Designing an antibody against a bacterial anti-sigma factor antagonist

The target is a bacterial anti-sigma factor antagonist: MGAILNTTAFVSDKVQTNGDISVIKVKGYLDATTSEELDSKIDEMLKAKHFNIIVDLHEVEYVSSMGWGVFLSKIRDVRMNDGDLKLARMQPDVYEVYRVLEFELFLKSYDTLAEAIAGFSRNGHAIS

The starting antibody Fv, numbered sequentially along each chain: VH: EVQLQQSGVELVRAGSSVKMSCKASGYTFTSYDMNWVKQRPGQGLEWIGYNNPRNGYATYNEKFKGKTTLTVDKSSNTAYMQLRSLTSEDSAVYFCARNGEPIILDAMEYWGQGTTLTVSS VL: DIQMTQIPSSLSASLGDRVSISCRASQDVYQFLNWYQQKPDGTIKLLIYFANKLLSGVPSRFSGSGSGTDYSLTISNLEQEDIATYFCQQNLSFPYTFGGGTKLEIK

Predicted complex (target, then binder):
Amino acid sequence: MGAILNTTAFVSDKVQTNGDISVIKVKGYLDATTSEELDSKIDEMLKAKHFNIIVDLHEVEYVSSMGWGVFLSKIRDVRMNDGDLKLARMQPDVYEVYRVLEFELFLKSYDTLAEAIAGFSRNGHAIS
Amino acid sequence: EVQLQQSGVELVRAGSSVKMSCKASGYTFTSYDMNWVKQRPGQGLEWIGYNNPRNGYATYNEKFKGKTTLTVDKSSNTAYMQLRSLTSEDSAVYFCARNGEPIILDAMEYWGQGTTLTVSS
Amino acid sequence: DIQMTQIPSSLSASLGDRVSISCRASQDVYQFLNWYQQKPDGTIKLLIYFANKLLSGVPSRFSGSGSGTDYSLTISNLEQEDIATYFCQQNLSFPYTFGGGTKLEIK
């Protein structure tokens, strides 16, 4: 069983950003096939000029090598367009991989969606 | 201990089909993907594809679509690879290889001993 | 497909030597690069994953390095048991692809 992808874009009234914030909610297993779907979804968002991306991993039980590869390969393009790709709400087992393999050197992660949204603040502070 | 025991040497005629096996033991069979890799004599390694034994779905290198069928039998903890319409280009050693734990990022940690296939005219 | 080019295709060295094997990818593989050892009897073992992480039980004389498109495997203090063919492999994207191999012989 693969992952289910749902995307919502919005303008936050809590932080100022350059463009909408898009949240991609992933559910299930980010295996090889669903990682390709996520890769395509992010490409669509970049073509549509959506550069403020949160990937919500709250319901993700597993991330394959290809899944991590999507995040690592896309972050460069996103940041070159003055955006960011942020991870949110990783389950403990997924977070262990993230921390032990030092993915925090490349990818920002947050415990809550609110914190991830606040991470787009111009001066690093949330407008609350 | 994790072990992958592959079926024995195959000598078959061109044009026929062959089905080889990879019997797994020492772990929960449905928890890890099983890869298949081809090595022709004196040549490098080619990834054929993998099965996800949880759902039985297979993913193939496009070069091997139509040539191969990858299946699993959960009740016997065995992965199978069938090759059809055999030619001399199919003569090779074929390995099964299991992914390691998620922390090693799907690297192929455990390998079978290989099955040698010789296709004769 | 991501092509993996290994250099050299073969090499001969003396016991105790330090050797390096180069692996170049046709595009950035973001350290999703593994190294395998195939002994003369045909058995294959994983040595290194994620470019530079040594698998448990592999001797510390093996090390990996690199980023982007350029990676290497280094073997220090060569021992007789290191006679093997070494393969790099990317697992960033399908199809997974291997380098052509490097056959190591000891004089």
């Amino acid at each position: 069983m693969g992952a289910i992808l749902n995307t919502t874009a919005f303008v936050s009234d809590k932080v100022q950003t350059n463009g909408d914030i898009s949240v991609i909610k992933v559910k299930g297993y980010l295996d090889a096939t669903t990682s390709e779907e996520l890769d395509s979804k992010i490409d669509e968002m970049l073509k549509a000029k959506h550069f403020n991306i949160i990937v919500d991993l709250h319901e993700v039980e597993y991330v394959s090598s290809m899944g991590w590869g999507v995040f690592l390969s896309k972050i460069r393009d996103v940041r070159m367009n003055d955006g960011d790709l942020k991870l949110a709400r990783m389950q403990p087992d997924v977070y262990e991989v993230y921390r032990v393999l030092e993915f925090e050197l490349f990818l920002k992660s947050y415990d809550t969606l609110a914190e991830a949204i606040a991470g787009f603040s111009r001066n690093g502070h949330a407008i609350s | 201990e994790v072990q992958l025991q592959q079926s024995g040497v195959e000598l078959v005629r061109a044009g026929s089909s062959v089905k080889m096996s990879c019997k797994a033991s020492g772990y929960t069979f449905t928890s890890y993907d099983m890869n298949w890799v081809k090595q022709r004599p004196g040549q490098g390694l080619e990834w054929i594809g993998y099965n996800n034994p949880r759902n039985g779905y297979a993913t193939y290198n496009e070069k091997f679509k139509g040539k191969t069928t990858l299946t699993v039998d959960k009740s016997s903890n065995t992965a199978y690879m069938q090759l059809r319409s055999l030619t001399s280009e199919d003569s090779a050693v074929y390995f099964c290889a299991r992914n390691g734990e998620p922390i090693i990022l799907d690297a192929m940690e455990y390998w079978g001993q290989g099955t040698t296939l010789t296709v004769s005219s | 497909d991501i092509q993996m080019t290994q250099i050299p295709s073969s090499l001969s060295a003396s016991l105790g030597d330090r050797v390096s094997i180069s692996c170049r990818a046709s595009q950035d593989v973001y350290q999703f690069l593994n190294w395998y050892q195939q002994k003369p009897d045909g058995t294959i073992k994983l040595l290194i994953y994620f470019a530079n992480k040594l698998l448990s039980g592999v001797p510390s004389r093996f090390s990996g390095s690199g980023s982007g498109t350029d990676y290497s495997l280094t073997i220090s203090n060569l021992e007789q048991e290191d006679i093997a063919t070494y393969f790099c492999q990317q697992n960033l994207s399908f199809p997974y692809t291997f380098g052509g191999g490097t056959k190591l012989e000891i004089k």

Nothing here is measured: all structures and binding effects are computational predictions.

Trial 1. Heavy-chain Tyr50 rests against the target's Ala32, and light-chain Leu92 against its Gly69. Heavy-chain Y50F with light-chain L92E: keep or toss? Prediction: toss; binding worsens sharply. The variant has no reliable pose, so its contacts are unknown. Losing the tyrosine hydroxyl could matter, as could placing a charge against a helix glycine, which has no side chain to pair with it. The starting design remains the template.

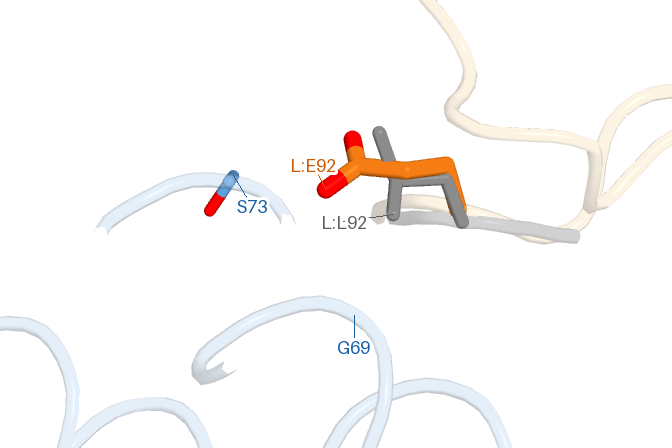
Light-chain L92E, overlaid on the template's pose near target Gly69 and Ser73, with the old side chain gray, the new one orange and target residues blue. Throughout, dashed lines are the polar contacts of just the one model drawn; the discussion ignores those that don't recur across predictions.

Trial 2. Heavy-chain Arg54 only grazes the target's Tyr29. Is there any binding penalty from R54K? Prediction: yes, a penalty. The complex can no longer be modelled with confidence. Lysine keeps the positive charge but lacks arginine's flat, hydrogen-bonding tip, though so faint an original contact does little to explain the loss. Arg54 stays.

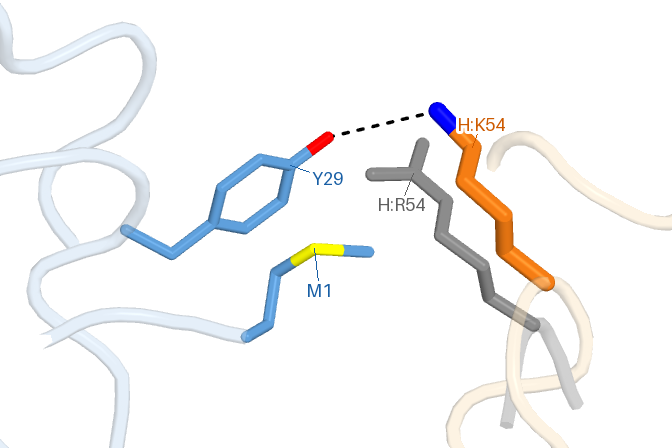
Heavy-chain R54K beside target Met1 and Tyr29.

Trial 3. Heavy-chain Ile103 touches the target's Val97 and Val100, while light-chain Tyr30 lies along its Leu72, Ser73 and Arg76. Would heavy-chain I103T with light-chain Y30L hurt the binder's grip? Prediction: no, it would improve it greatly. Thr103 now meets target Glu96 and Val97, and Leu30 keeps Leu72 and Ser73 but leaves Arg76. Heavy-chain Leu105 gains contact with target Ser65, while heavy-chain Asp106 retains only its backbone hydrogen bond to that residue. Threonine may suit a partly polar site, and leucine may fit the helix more neatly, but neither can be credited alone. Both enter the template.

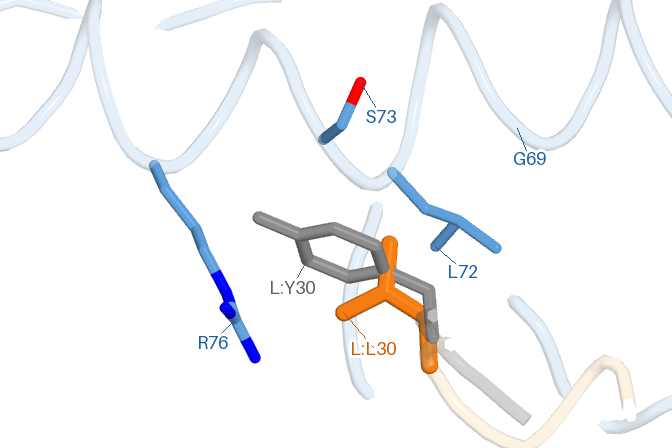
Light-chain Y30L with target Gly69, Leu72, Ser73 and Arg76.

Trial 4. Light-chain Asn91 uses its backbone to hydrogen-bond with the target's Ser65. Where does N91L belong: stronger binder, weaker binder or no change? Prediction: weaker binder. Leu91 still touches Ser65, but the hydrogen bond is gone. Leucine has the same backbone atoms, so its greasy side chain probably nudges the loop out of bonding position. The template keeps Asn91.

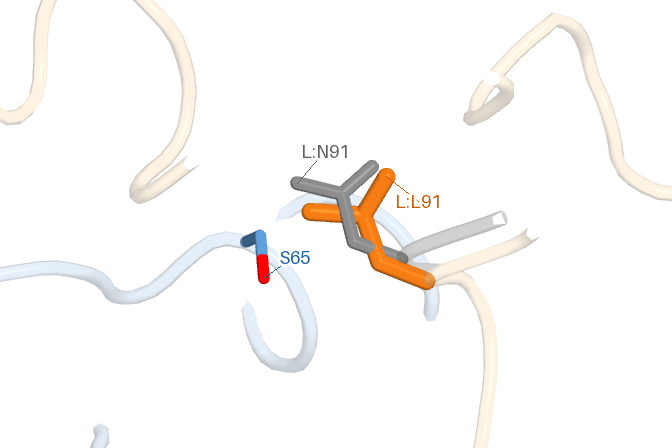
Light-chain N91L next to target Ser65.

Trial 5. Heavy-chain Thr103 contacts the target's Glu96 and Val97, and light-chain Phe32 spreads across its Ser65, Trp68, Gly69 and Leu72. Does heavy-chain T103S with light-chain F32H improve or worsen binding? Prediction: it worsens it considerably. No trustworthy pose emerges. Serine drops a methyl group, and histidine puts a smaller, polar ring on a largely hydrophobic helix face. Either could weaken the packing, and both are discarded.

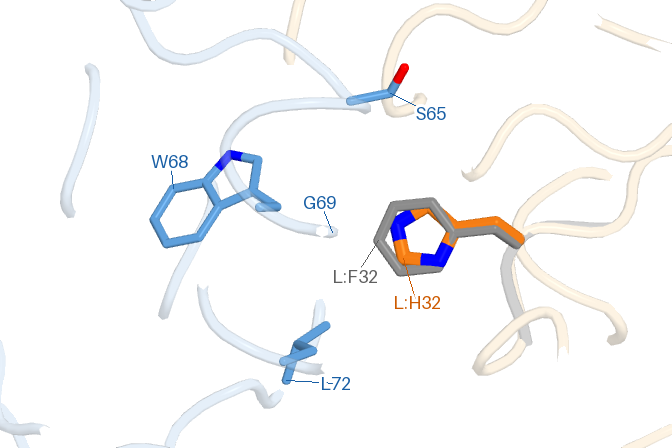
Light-chain F32H, overlaid on the template's pose, with target Ser65, Trp68, Gly69 and Leu72.

Trial 6. Heavy-chain Pro102, in CDR-H3, sits against Tyr62 in a target loop, and light-chain Leu30 touches target Leu72 and Ser73. For binding, is heavy-chain P102L with light-chain L30Y an upgrade or a downgrade? Prediction: a steep downgrade. The model cannot place the antibody with confidence. Removing proline may loosen CDR-H3, and restoring tyrosine may undo some of trial 3's gain, but this pair cannot separate the two effects. The template stands.

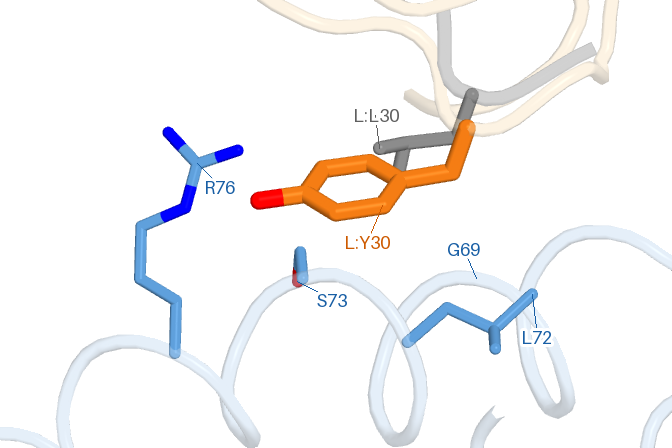
Light-chain L30Y with target Gly69, Leu72, Ser73 and Arg76.

Trial 7. Heavy-chain P102Y and light-chain L30F put aromatic rings where proline meets the target's Tyr62 and leucine meets its Leu72 and Ser73. Keep or toss? Prediction: toss; binding is much worse. The pose is too uncertain to read contacts from. Aromatic rings offer more surface, but they need room, and one or both of these sites may lack it. Neither mutation is kept.

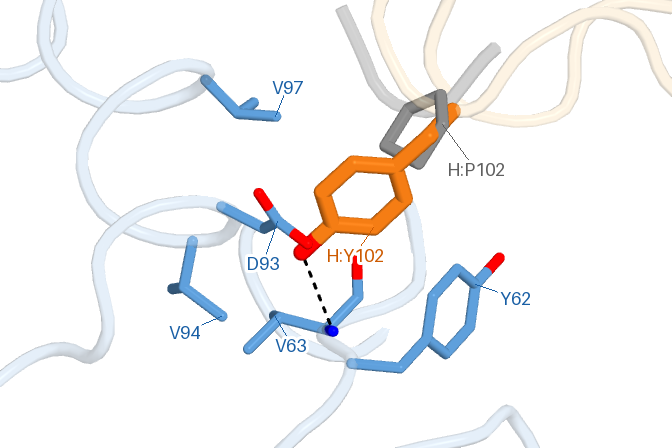
Heavy-chain P102Y with target Tyr62, Val63, Asp93, Val94 and Val97.

Trial 8. Heavy-chain Pro102 leans on the target's Tyr62, and light-chain Phe94 covers its Ala32 and Met66. Does heavy-chain P102E with light-chain F94L carry a binding penalty? Prediction: yes, a heavy one. Both new residues keep their predecessors' partners. Elsewhere, heavy-chain Asp106 replaces Leu105 in packing against target Ser65, light-chain Lys53 leaves target Leu101, and light-chain Tyr96 loses a hydrogen bond to Ser65. These scattered changes suggest a shifted interface, perhaps because CDR-H3 is freer without proline. The pair is dropped.

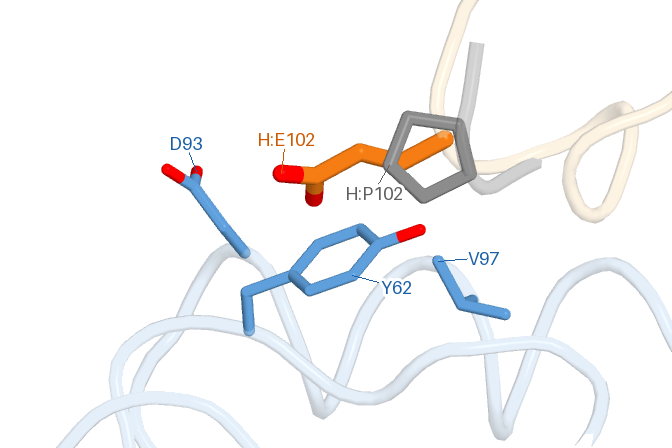
Heavy-chain P102E with target Tyr62, Asp93 and Val97.

Trial 9. Light-chain Tyr49, a framework residue, brushes the target's Leu101, and light-chain Leu92 rests on its Gly69. Would Y49K with L92R weaken the binder's hold? Prediction: yes, severely. No dependable pose is found. Both mutations bring positive charge to nonpolar spots. Position 92 has now fared badly with either charge, which hints that it prefers a hydrophobic residue, although a second mutation is present each time. The template is unchanged.

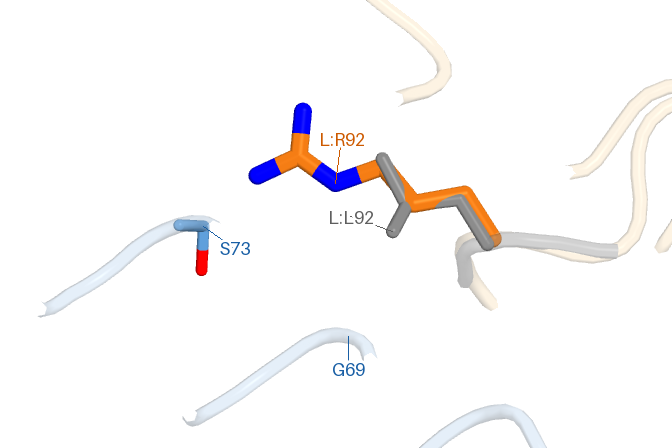
Light-chain L92R, overlaid on the template's pose, near target Gly69 and Ser73.

Trial 10. Heavy-chain P102L, on its own, replaces the proline touching the target's Tyr62. Stronger binder, weaker binder or no change? Prediction: a far weaker binder. The binding pose becomes uncertain, and this mutation alone could account for trial 6. Leucine, tyrosine and glutamate differ widely, yet all appear in poorly performing variants. The likely common cause is the loss of proline's compact ring, which restrains the backbone. Pro102 stays.

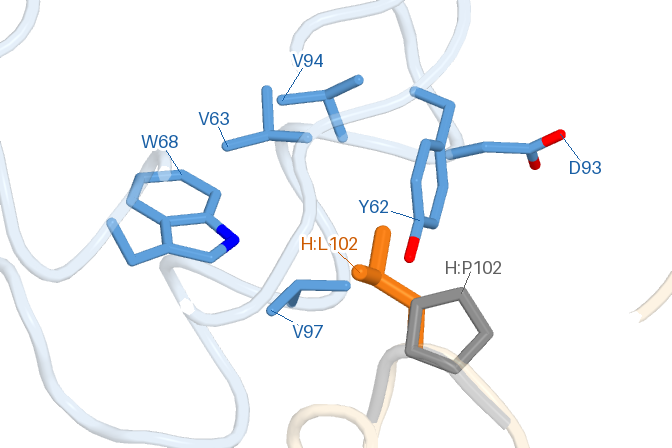
Heavy-chain P102L, overlaid on the template's pose, with target Tyr62, Val63, Trp68, Asp93, Val94 and Val97.

Trial 11. Heavy-chain Asn55 makes only glancing contact with the target's Met1. Does N55I help or harm binding? Prediction: neither; it looks about neutral. Ile55 touches Met1 just as lightly. At the rim of the interface, a hydrophobic side chain probably buries too little surface to matter. The template retains Asn55.

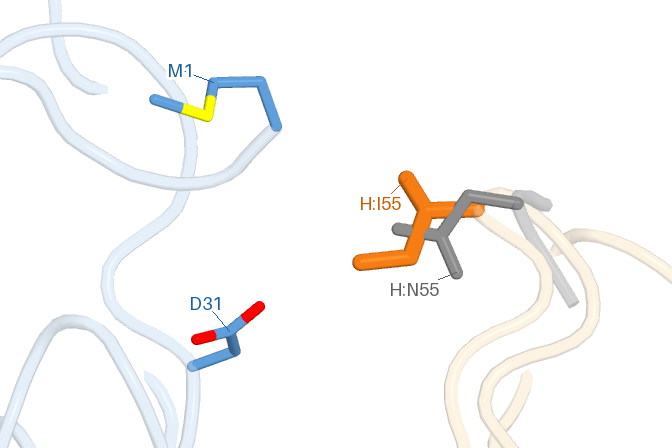
Heavy-chain N55I near target Met1 and Asp31.

Trial 12. Heavy-chain Thr59 just reaches the target's Ala32, and light-chain Ser93 skims its Met66. Is heavy-chain T59Y with light-chain S93Y an upgrade or a downgrade for binding? Prediction: a major downgrade. Tyr59 makes fuller contact with Ala32, Tyr93 still only skims Met66, and light-chain Tyr96 loses its hydrogen bond to target Ser65. The added bulk may disturb neighboring loops, but the contacts do not explain so large a drop. Neither tyrosine is adopted.

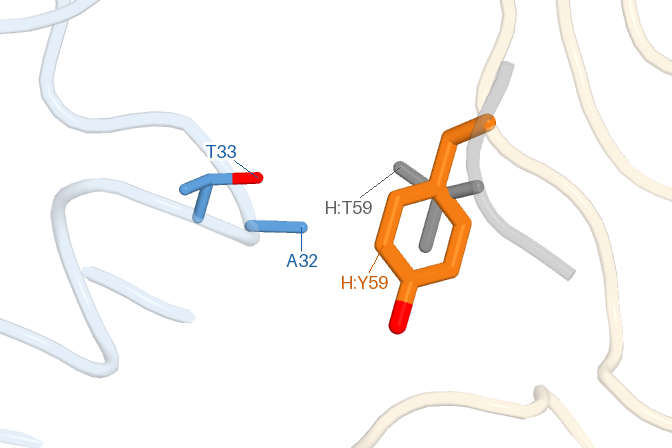
Heavy-chain T59Y beside target Ala32 and Thr33.

Trial 13. Heavy-chain Asp106 hydrogen-bonds to the target's Tyr62 and to the backbone of its Ser65. Is D106P one to keep or toss? Prediction: toss; binding falls off badly. The model gives no convincing pose. Proline's side chain cannot make either hydrogen bond, and its ring may also bend CDR-H3 out of shape. Asp106 remains.

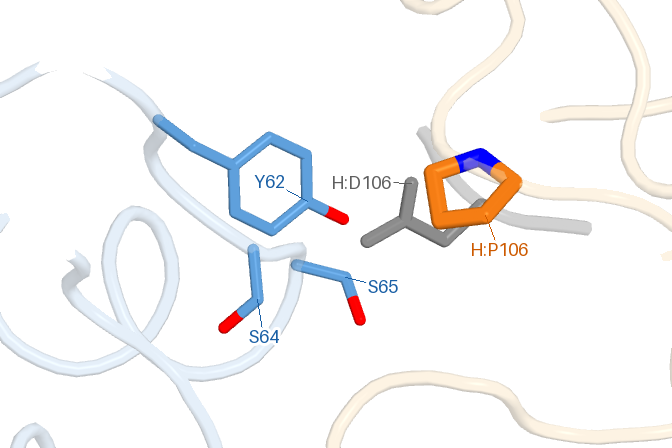
Heavy-chain D106P with target Tyr62, Ser64 and Ser65.

Trial 14. Heavy-chain Leu105 nestles among the target's Ser65, Trp68, Leu101 and Phe103, while light-chain Leu30 meets its Leu72 and Ser73. Any binding penalty from heavy-chain L105F with light-chain L30I? Prediction: yes, a large one. The variant cannot be positioned reliably. Both mutations stay hydrophobic, so shape is the likelier problem: phenylalanine may overfill its pocket, or isoleucine may branch too close to the backbone. Both leucines stay.

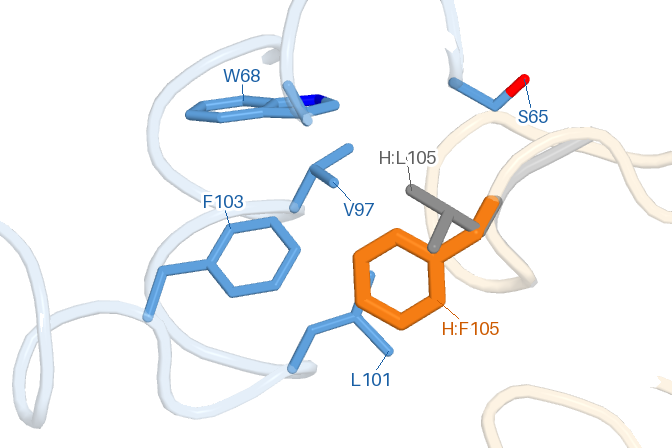
Heavy-chain L105F, overlaid on the template's pose, with target Ser65, Trp68, Val97, Leu101 and Phe103.

Trial 15. Light-chain Phe94 contacts the target's Ala32 and Met66. Would F94L alone hurt the binder's grip? Prediction: no, it would improve it. Leu94 keeps Met66 and releases Ala32, and light-chain Tyr96 gives up its hydrogen bond to target Ser65. The contacts show no obvious source for the gain, though a smaller side chain may settle more easily against methionine. This result points to heavy-chain P102E as the problem in trial 8 and suggests the Tyr96 bond is dispensable. F94L joins the template.

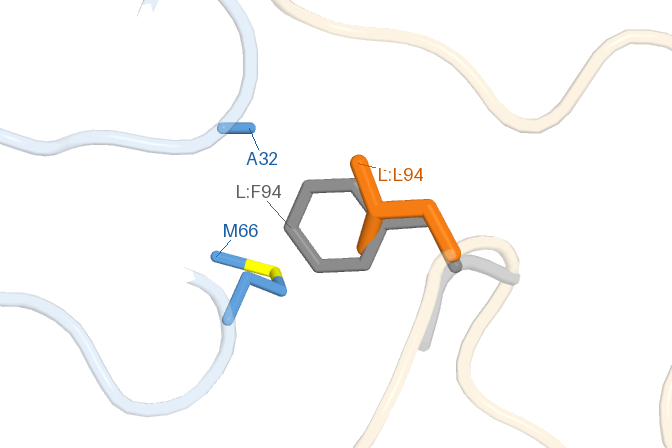
Light-chain F94L with target Ala32 and Met66.

The best design carries heavy-chain I103T and light-chain Y30L and F94L. It has a confidently modelled interface and is predicted to bind far better than the starting antibody.

Its sequence is: VH: EVQLQQSGVELVRAGSSVKMSCKASGYTFTSYDMNWVKQRPGQGLEWIGYNNPRNGYATYNEKFKGKTTLTVDKSSNTAYMQLRSLTSEDSAVYFCARNGEPTILDAMEYWGQGTTLTVSS VL: DIQMTQIPSSLSASLGDRVSISCRASQDVLQFLNWYQQKPDGTIKLLIYFANKLLSGVPSRFSGSGSGTDYSLTISNLEQEDIATYFCQQNLSLPYTFGGGTKLEIK

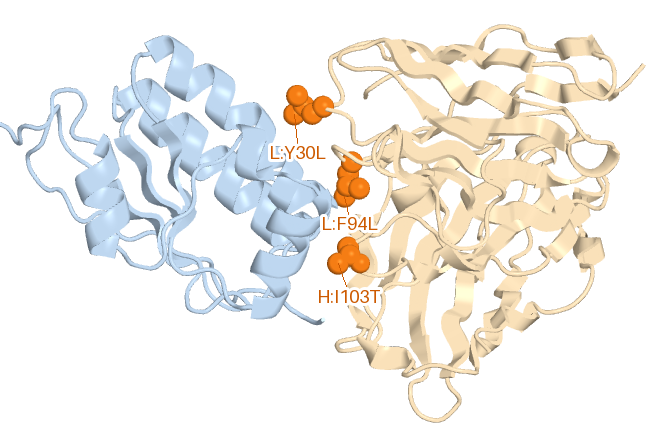
The whole final complex, with the target pale blue, the binder pale orange and the side chains that differ from the start shown as orange spheres.

What does this target want from a binder? The predictions favor well-fitted hydrophobic side chains along the target helix from Ser65 to Arg76: light-chain Phe32 across Trp68 and Leu72, and light-chain leucines at 30, 92 and 94 against Leu72, Gly69 and Met66, respectively. Heavy-chain Leu105 and light-chain Phe50 cover the neighboring patch around target Phe103. In CDR-H3, the favored design has a rigid Pro102 against target Tyr62 and a small, partly polar Thr103 beside target Glu96 and Val97.

Polar contacts complete the modelled interface. Heavy-chain Asp106 bonds to target Tyr62 and Ser65, light-chain Asn91 to Ser65, and heavy-chain Tyr50 to the backbone of Ala32, while light-chain Asp28 forms a salt bridge with target Arg76.

Single mutations argue for keeping heavy-chain Pro102, Asp106 and Arg54 and light-chain Asn91, whereas heavy-chain position 55 tolerates isoleucine. Paired mutations warn, less firmly, against charge at light-chain 92, a polar ring at light-chain 32, and larger aromatics at heavy-chain 59 and 105 or light-chain 30 and 93. Overall, the predictions favor a close fit over added bulk.